# Designing a minibinder against a Mesorhizobium PAS domain

The target is a PAS fold-3 domain-containing protein from Mesorhizobium.

Target sequence: MTSAPEHGCNIHMRYPPIDGFWTWDTKRDRFYGDANLSDYFGLTPDEFSHGASLERCMQSIDQDDRSRVRLAIRKAVEWRSSFREVYRIRSEKMGLRKILAVGQCYVNGAGEAALYPGWFVDLTNDVACEKQALREIHNHVGQAKDIARSIGHDLMSYLLDNIEEEVEQRLDGRLGRRRSS

Starting binder sequence: SEEEKEFEIQLAKAVNAIAVAFENGYSDEEIEFILKQQYEDLKEYFPSFEDFKKFLKEAAKEMLKAFDK

Predicted complex (target, then binder):
């Protein structure tokens, strides 16, 4: 059995090259991370040796992303579900970074969230990942459009055409200008 | 390979969690309950839960040595 071709796009890889690991003790509200994570979140090794609070870690998240990330964390804890979010952080050492954070919940005997380990990936300079995601969207939209046409669903075909045009426009802007006229 | 990456990442994530549990004073019963949940994701790589538990606890203790420095 041959494996599928690999893409260079980290956001689509199930297990991309990892930049750091973290663990949140949800009950005690203590976040731990490796040295790379501390650089990204602007925490000292001393802060991480004793565990940082969620609120301390949230201070490093870009102001425009905080409410969305807080809601995602709250839902993940409430539902004991996995966590997968892309957001920006502002680090004195690293500057403005775009990261993917992924985590998994483990519960205690009472069924409450107890440990929440995970990892993160820096996406800041992953232009290839965005282009690859757009190409995948384009492929899926094309397939859906073919299906909609085959069953004669005119409204869905029209909407999918518009989505396809939007994706093509973004790909052209990212890959260089296509002559449009 | 993607399978090797999955094992390495899932294992590192699991070891980190147990190290934190030790650091925060979890009881043996609490730690075993967490290990059983982790085992469901990693059981194909270990001959038994007891082998998994022994490996995870030993690896986590090695990681905790870095906390002491």
């Amino acid at each position: 059995m041959t494996s599928a071709p690999e893409h260079g796009c980290n956001i689509h890889m199930r297990y991309p090259p990892i930049d750091g690991f973290w663990t949140w003790d949800t009950k005690r509200d203590r976040f731990y991370g490796d040295a790379n994570l501390s650089d990204y979140f602007g925490l000292t090794p001393d802060e991480f040796s004793h565990g940082a609070s969620l609120e301390r870690c949230m201070q490093s998240i870009d102001q425009d992303d905080r409410s969305r990330v807080r809601l995602a964390i709250r839902k993940a804890v409430e539902w004991r579900s996995s966590f997968r979010e892309v957001y920006r952080i502002r680090s004195e050492k690293m500057g403005l970074r775009k990261i993917l954070a992924v985590g998994q919940c483990y519960v205690n005997g009472a069924g409450e969230a107890a440990l929440y380990p995970g990892w993160f990936v820096d996406l800041t300079n992953d232009v290839a990942c965005e282009k690859q995601a757009l190409r995948e969207i384009h492929n899926h939209v094309g397939q859906a459009k073919d299906i909609a046409r085959s069953i004669g669903h005119d409204l869905m075909s029209y909407l999918l055409d518009n989505i396809e045009e939007e994706v093509e426009q973004r790909l052209d802007g990212r890959l260089g200008r296509r002559r449009s006229s | 390979s993607e399978e090797e990456k999955e094992f390495e990442i899932q294992l590192a994530k699991a070891v980190n969690a147990i190290a934190v549990a030790f650091e925060n004073g979890y009881s043996d019963e609490e730690i075993e309950f967490i290990l059983k949940q982790q085992y469901e994701d990693l059981k194909e790589y270990f001959p038994s839960f007891e082998d998994f538990k022994k490996f995870l606890k030993e690896a986590a203790k090695e990681m905790l040595k870095a906390f002491d420095k």

All structures and binding outcomes here come from computation rather than measurement.

## Design 1

Could you say whether E2T/I34R is a favourable change for binding the target?

Prediction: No, it is strongly unfavourable compared with the starting design.

Binder Ile34, on helix 2, originally rests against target Tyr106 and Leu115, while binder Glu2 only grazes target Arg14 and Tyr15. The mutant cannot be placed reliably on the target. A long, charged arginine in a hydrophobic contact is the likelier cause, though the mutations are not tested separately. The starting design remains the running best.

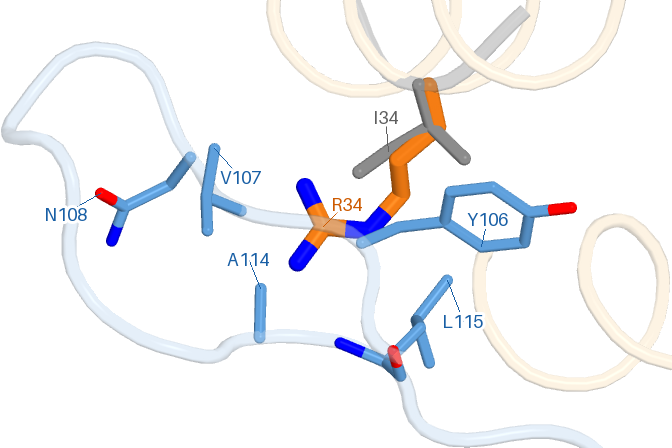
I34R laid onto the earlier pose near target Tyr106 and Leu115, with the old side chain gray, the new one orange and target residues blue. These views use one predicted model apiece and draw its polar contacts as dashes; a bond that most other predictions lack is treated as absent in the text.

## Design 2

What is the expected binding outcome of K5L/Y26H?

Prediction: Probably diminished binding, so neither mutation is kept.

In the binder's loop, Tyr26 hydrogen-bonds to target Asp25 and lies against Asp25, Arg28 and Leu115. Histidine keeps that bond and adds one to Arg28, but loses the packing against Asp25. Binder position 5 hardly reaches the target with either side chain. The smaller ring may cover this patch less well, despite its extra hydrogen bond.

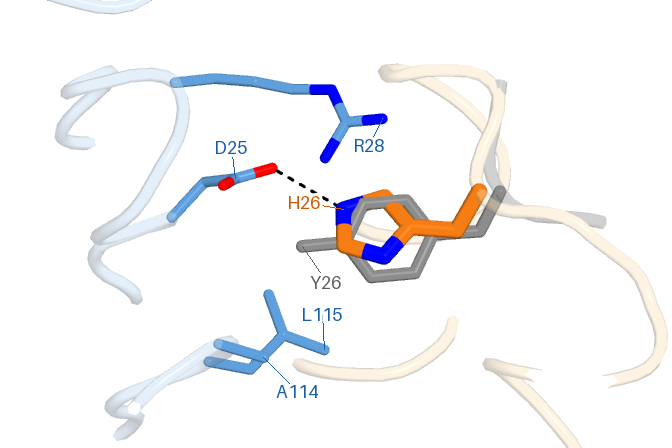
Y26H beside target Asp25, Arg28, Ala114 and Leu115.

## Design 3

Can you tell whether Q10E/Y26W damages the interface?

Prediction: No, it likely benefits binding, and this becomes the running best.

Binder Trp26 preserves the tyrosine's contacts, including the hydrogen bond to target Asp25, and also reaches Ala114. On helix 1, binder Glu10 retains the hydrogen bond to target Tyr15 and now packs against it too. Tryptophan offers a broader ring while still carrying a hydrogen-bond donor, which plausibly suits this partly polar patch, but either mutation could supply the gain.

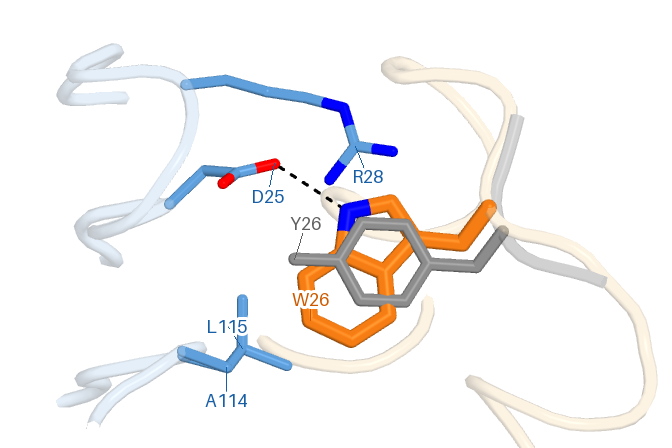
Y26W beside target Asp25, Arg28, Ala114 and Leu115.

## Design 4

Is binding increased, decreased or unchanged by A17D/E30R?

Prediction: Greatly decreased, and the running best stands.

Binder Ala17, on helix 1, sits against target Leu115 and Pro117, whereas binder Glu30 merely brushes target Arg28. No dependable bound structure emerges for the mutant. Aspartate probably pays heavily to shed water against those nonpolar residues, and the new arginine may also repel Arg28.

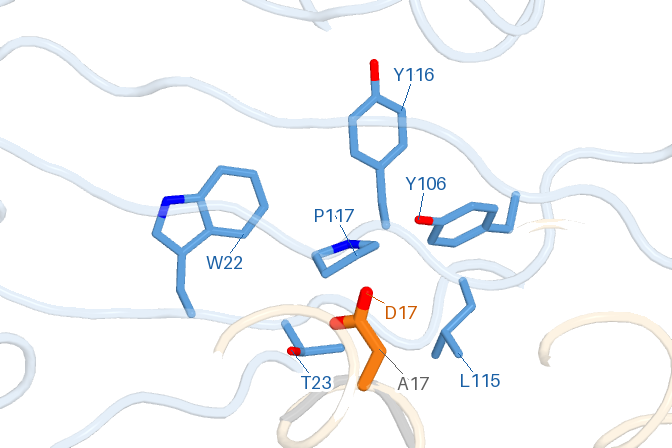
A17D laid onto the earlier pose near target Tyr106, Leu115 and Pro117.

## Design 5

Would you call E10L/I34E a favourable change for binding?

Prediction: No, it is highly unfavourable, and both mutations are dropped.

Leucine at binder position 10 cannot make the glutamate's hydrogen bond to target Tyr15. Glutamate at binder position 34 brings a charge to where isoleucine meets target Tyr106 and Leu115. The complex is too uncertain to show new contacts, but both charges at position 34 have now accompanied large setbacks, suggesting a need for nonpolar packing.

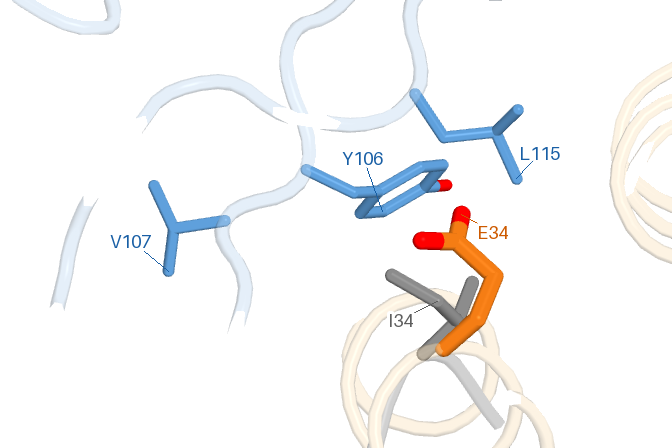
I34E laid onto the earlier pose beside target Tyr106, Val107 and Leu115.

## Design 6

What binding outcome would you expect from I9R/Q37V?

Prediction: Probably much weaker binding, leaving the running best in place.

Binder Ile9, on helix 1, nestles among target Tyr15, Ile18 and Phe21, a hydrophobic cluster that seems ill suited to arginine. On helix 2, binder Gln37 touches target Tyr106 and hydrogen-bonds to the backbone of Val107, a bond that valine's side chain cannot form. Either change could explain why the mutant finds no convincing placement.

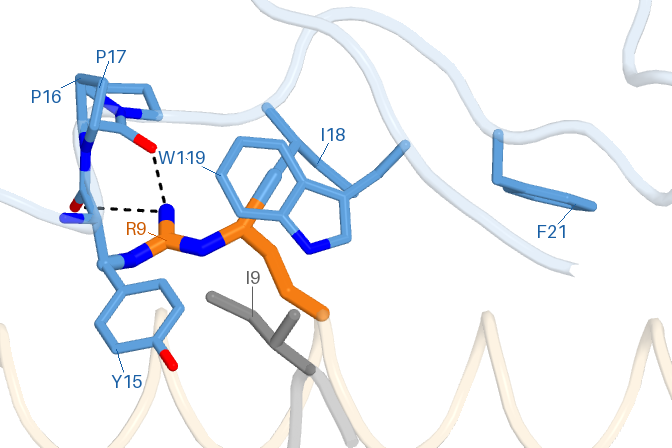
I9R with target Tyr15, Ile18, Phe21 and Trp119.

## Design 7

Does W26E/I34V damage the interface between binder and target?

Prediction: Yes, binding likely suffers severely, so the pair is discarded.

Glutamate removes the binder ring that covers target Asp25, Arg28, Ala114 and Leu115, and it replaces a hydrogen-bond donor with an acceptor. Valine shortens the binder's reach toward target Tyr106 and Leu115. The modelled complex is unreliable, and although losing tryptophan is chemically more drastic, valine may contribute.

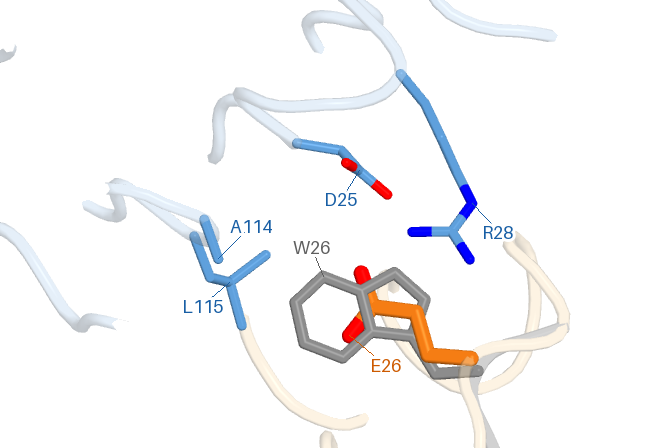
W26E laid onto the earlier pose beside target Asp25, Arg28, Ala114 and Leu115.

## Design 8

How would you classify binding after K13Y/F33Y: increased, decreased or unchanged?

Prediction: Decreased, and neither mutation carries forward.

Binder Lys13, on helix 1, lies along target Phe21, Pro117 and Gly118 and hydrogen-bonds to Gln104. Tyrosine keeps the bond and trades Gly118 for Trp119. Binder Tyr33 meets target Val107, Asn108 and Gly109 just as phenylalanine does. Elsewhere, binder Ile9 loses target Phe21 and binder Ile34 loses target Leu115, so the added bulk may disturb neighbouring packing.

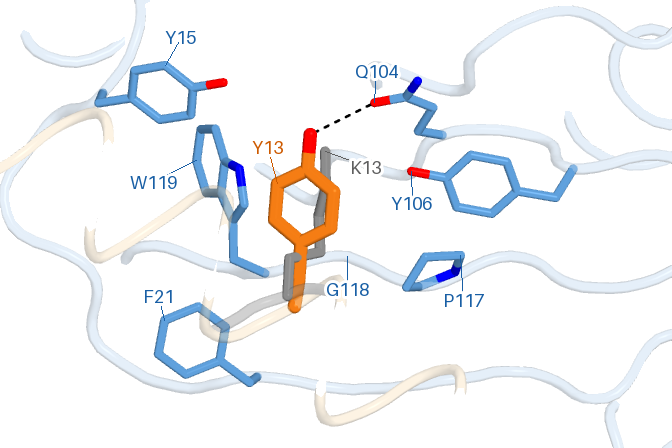
K13Y among target Phe21, Gln104, Pro117, Gly118 and Trp119.

## Design 9

Could you say whether K13A/F33I favours binding?

Prediction: It is neutral, neither favourable nor harmful, and the running best stays.

Binder Ala13 keeps only target Phe21, giving up the hydrogen bond to Gln104, and binder Ile33 keeps only target Asn108. Binder Ile9 exchanges target Phe21 for Trp119. The lost contacts would suggest a decline, so they do not explain the result and may simply contribute little.

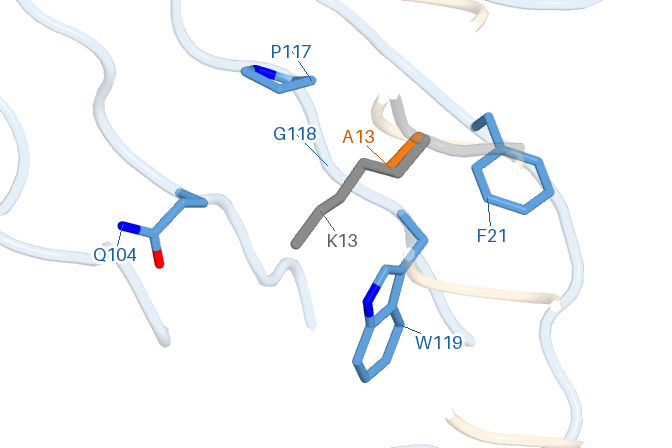
K13A near target Phe21, Gln104, Pro117 and Gly118.

## Design 10

What is K13L/N16Y expected to do to binding?

Prediction: Probably diminish it, so the pair is set aside.

Binder Asn16 scarcely meets the target, while tyrosine there contacts target Phe21, Trp22, Thr23 and Tyr32 and hydrogen-bonds to the Gly33 backbone. Binder Leu13 loses target Gln104 and Pro117 but gains Trp119. As in design 8, binder Ile9 and Ile34 lose target Phe21 and Leu115 respectively, so the new contacts may come at the expense of the overall fit.

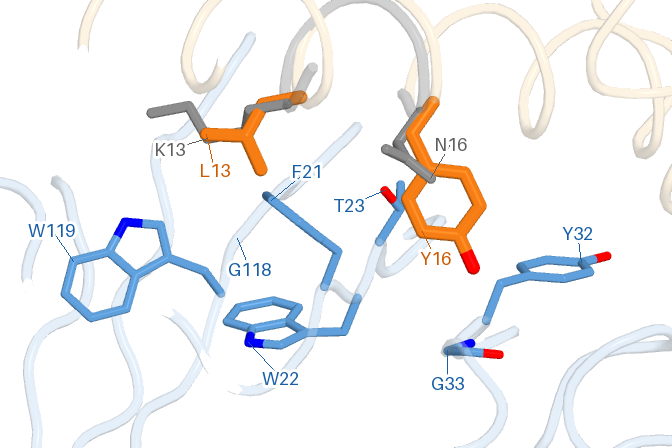
K13L/N16Y with target Phe21, Trp22, Thr23, Tyr32, Gly33 and Trp119.

## Design 11

Can you tell whether E10S/Q37I harms the interface?

Prediction: Yes, binding likely suffers greatly, and the running best is retained.

The mutant has no trustworthy bound arrangement. Serine may be too short to reproduce binder Glu10's hydrogen bond to target Tyr15, and isoleucine cannot replace binder Gln37's bond to the target Val107 backbone. Each position has now featured in two large setbacks, though always alongside another mutation.

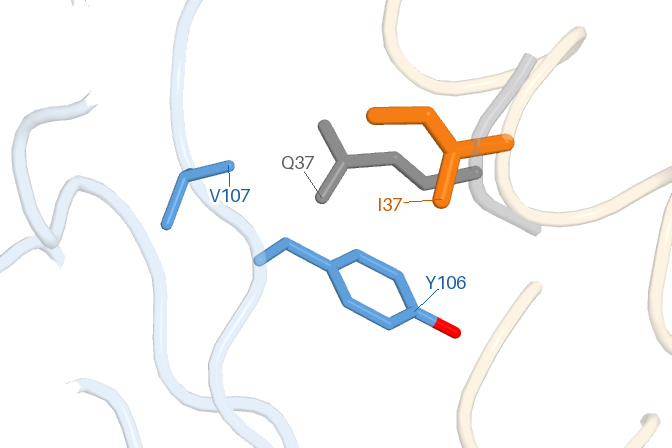
Q37I beside target Tyr106 and Val107.

## Design 12

Does E6Q/I34L leave binding increased, decreased or unchanged?

Prediction: Essentially unchanged, and the mutations are not adopted.

Binder Gln6 leans on target Tyr15 as glutamate does, and binder Leu34 maintains the contacts with target Tyr106 and Leu115. Set beside the designs carrying arginine, glutamate or valine, this suggests that position 34 suits a hydrophobic side chain about as large as isoleucine.

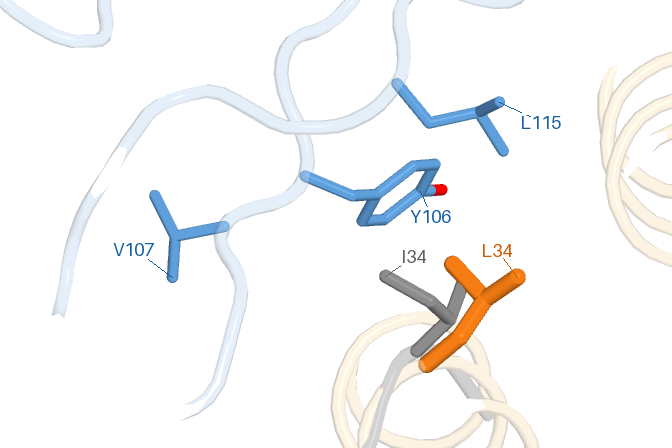
I34L beside target Tyr106, Val107 and Leu115.

## Design 13

Is E3H/K5L a favourable change for binding the target?

Prediction: It is neutral, so the running best continues.

Binder position 3 makes no lasting target contact before or after, and position 5 only skims target Tyr15 in both forms. These sites appear too peripheral to matter much. That also points to Y26H as the likelier cause of the decline in design 2.

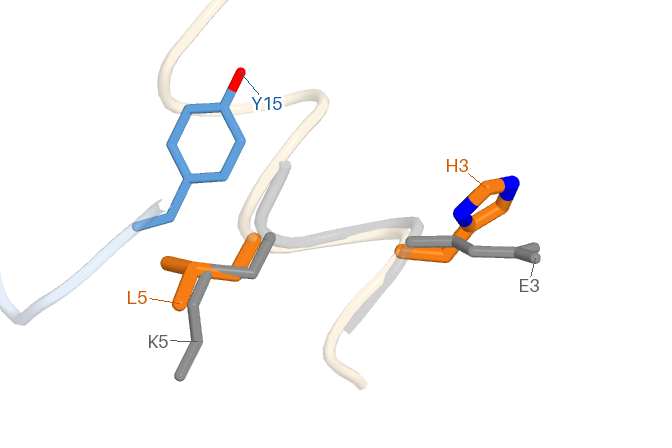
E3H/K5L with target Tyr15.

## Design 14

What is the expected binding outcome of N16H/N24D?

Prediction: Probably improved binding, making this the new running best.

Where asparagine hardly reaches, binder His16 settles against target Phe21, Trp22, Thr23 and Tyr32 and hydrogen-bonds to Thr23. It covers the same patch as tyrosine in design 10, but with a smaller ring and with binder Lys13 intact.

Binder Asn24 hydrogen-bonds to target Asp25, Arg30 and Tyr32. Aspartate keeps the Tyr32 bond, forms a salt bridge with Arg30 and adds a backbone hydrogen bond to Arg28, although it sits near the like charge of Asp25. The gains apparently outweigh that repulsion, but neither mutation can be credited alone.

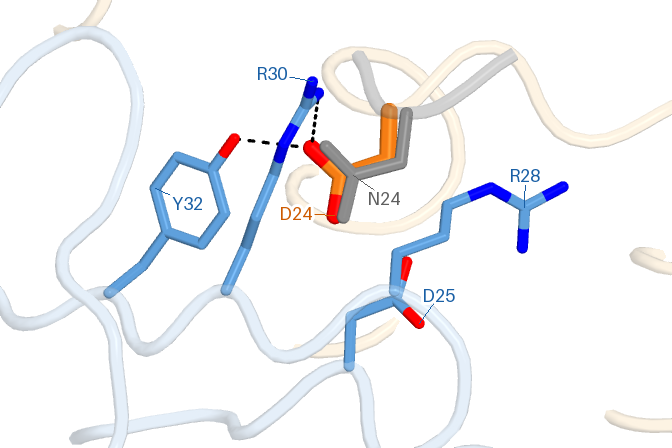
N24D among target Asp25, Arg28, Arg30 and Tyr32.

## Design 15

Would A12V/F33V damage the interface?

Prediction: No, binding likely holds at about the same level, and the running best stays.

Binder position 12 touches target Phe21 as either alanine or valine. Binder Val33 retains target Asn108 but loses Val107 and Gly109. As in design 9, the aromatic ring at position 33 seems dispensable.

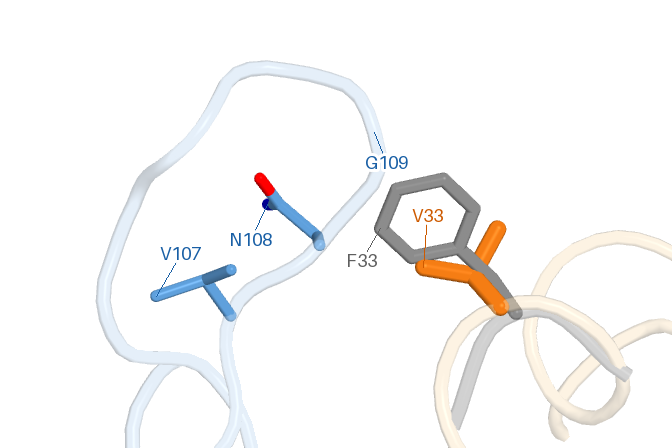
F33V beside target Val107, Asn108 and Gly109.

## The overall best

Design 14 is the overall best, carrying Q10E/N16H/N24D/Y26W. It is predicted to bind better than the starting design, and its interface is modelled with confidence.

Final binder sequence: SEEEKEFEIELAKAVHAIAVAFEDGWSDEEIEFILKQQYEDLKEYFPSFEDFKKFLKEAAKEMLKAFDK

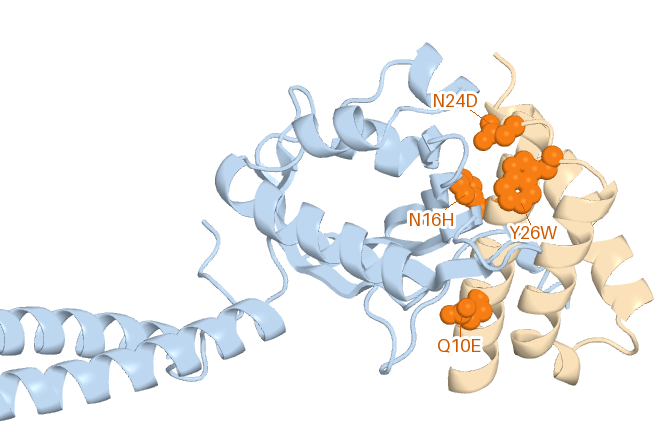
The whole final complex, with the target pale blue, the binder pale orange and the side chains of Q10E/N16H/N24D/Y26W as orange spheres.

## What this target wants from a binder

Because the mutations come in pairs, preferences at single positions are inferences. The predictions favour a nonpolar core to the interface: binder Ile9 against target Tyr15, Ile18 and Phe21, a small Ala17 against target Leu115 and Pro117, and isoleucine or leucine at position 34 against target Tyr106 and Leu115.

Around that core, they favour rings that both pack and hydrogen-bond, with binder Trp26 at target Asp25 and binder His16 at target Thr23. They also favour well-placed polar groups: binder Glu10 for target Tyr15, binder Asp24 for target Arg30, and binder Gln37 for the target Val107 backbone.

Binder positions 3, 5, 6, 12 and 33 appear to allow some variation, and position 13 tolerates alanine, although designs with tyrosine or leucine there fare worse. The predictions argue against charges at binder positions 9, 17 and 34, against histidine or glutamate at 26, and against giving up the hydrogen bonds at 10 and 37.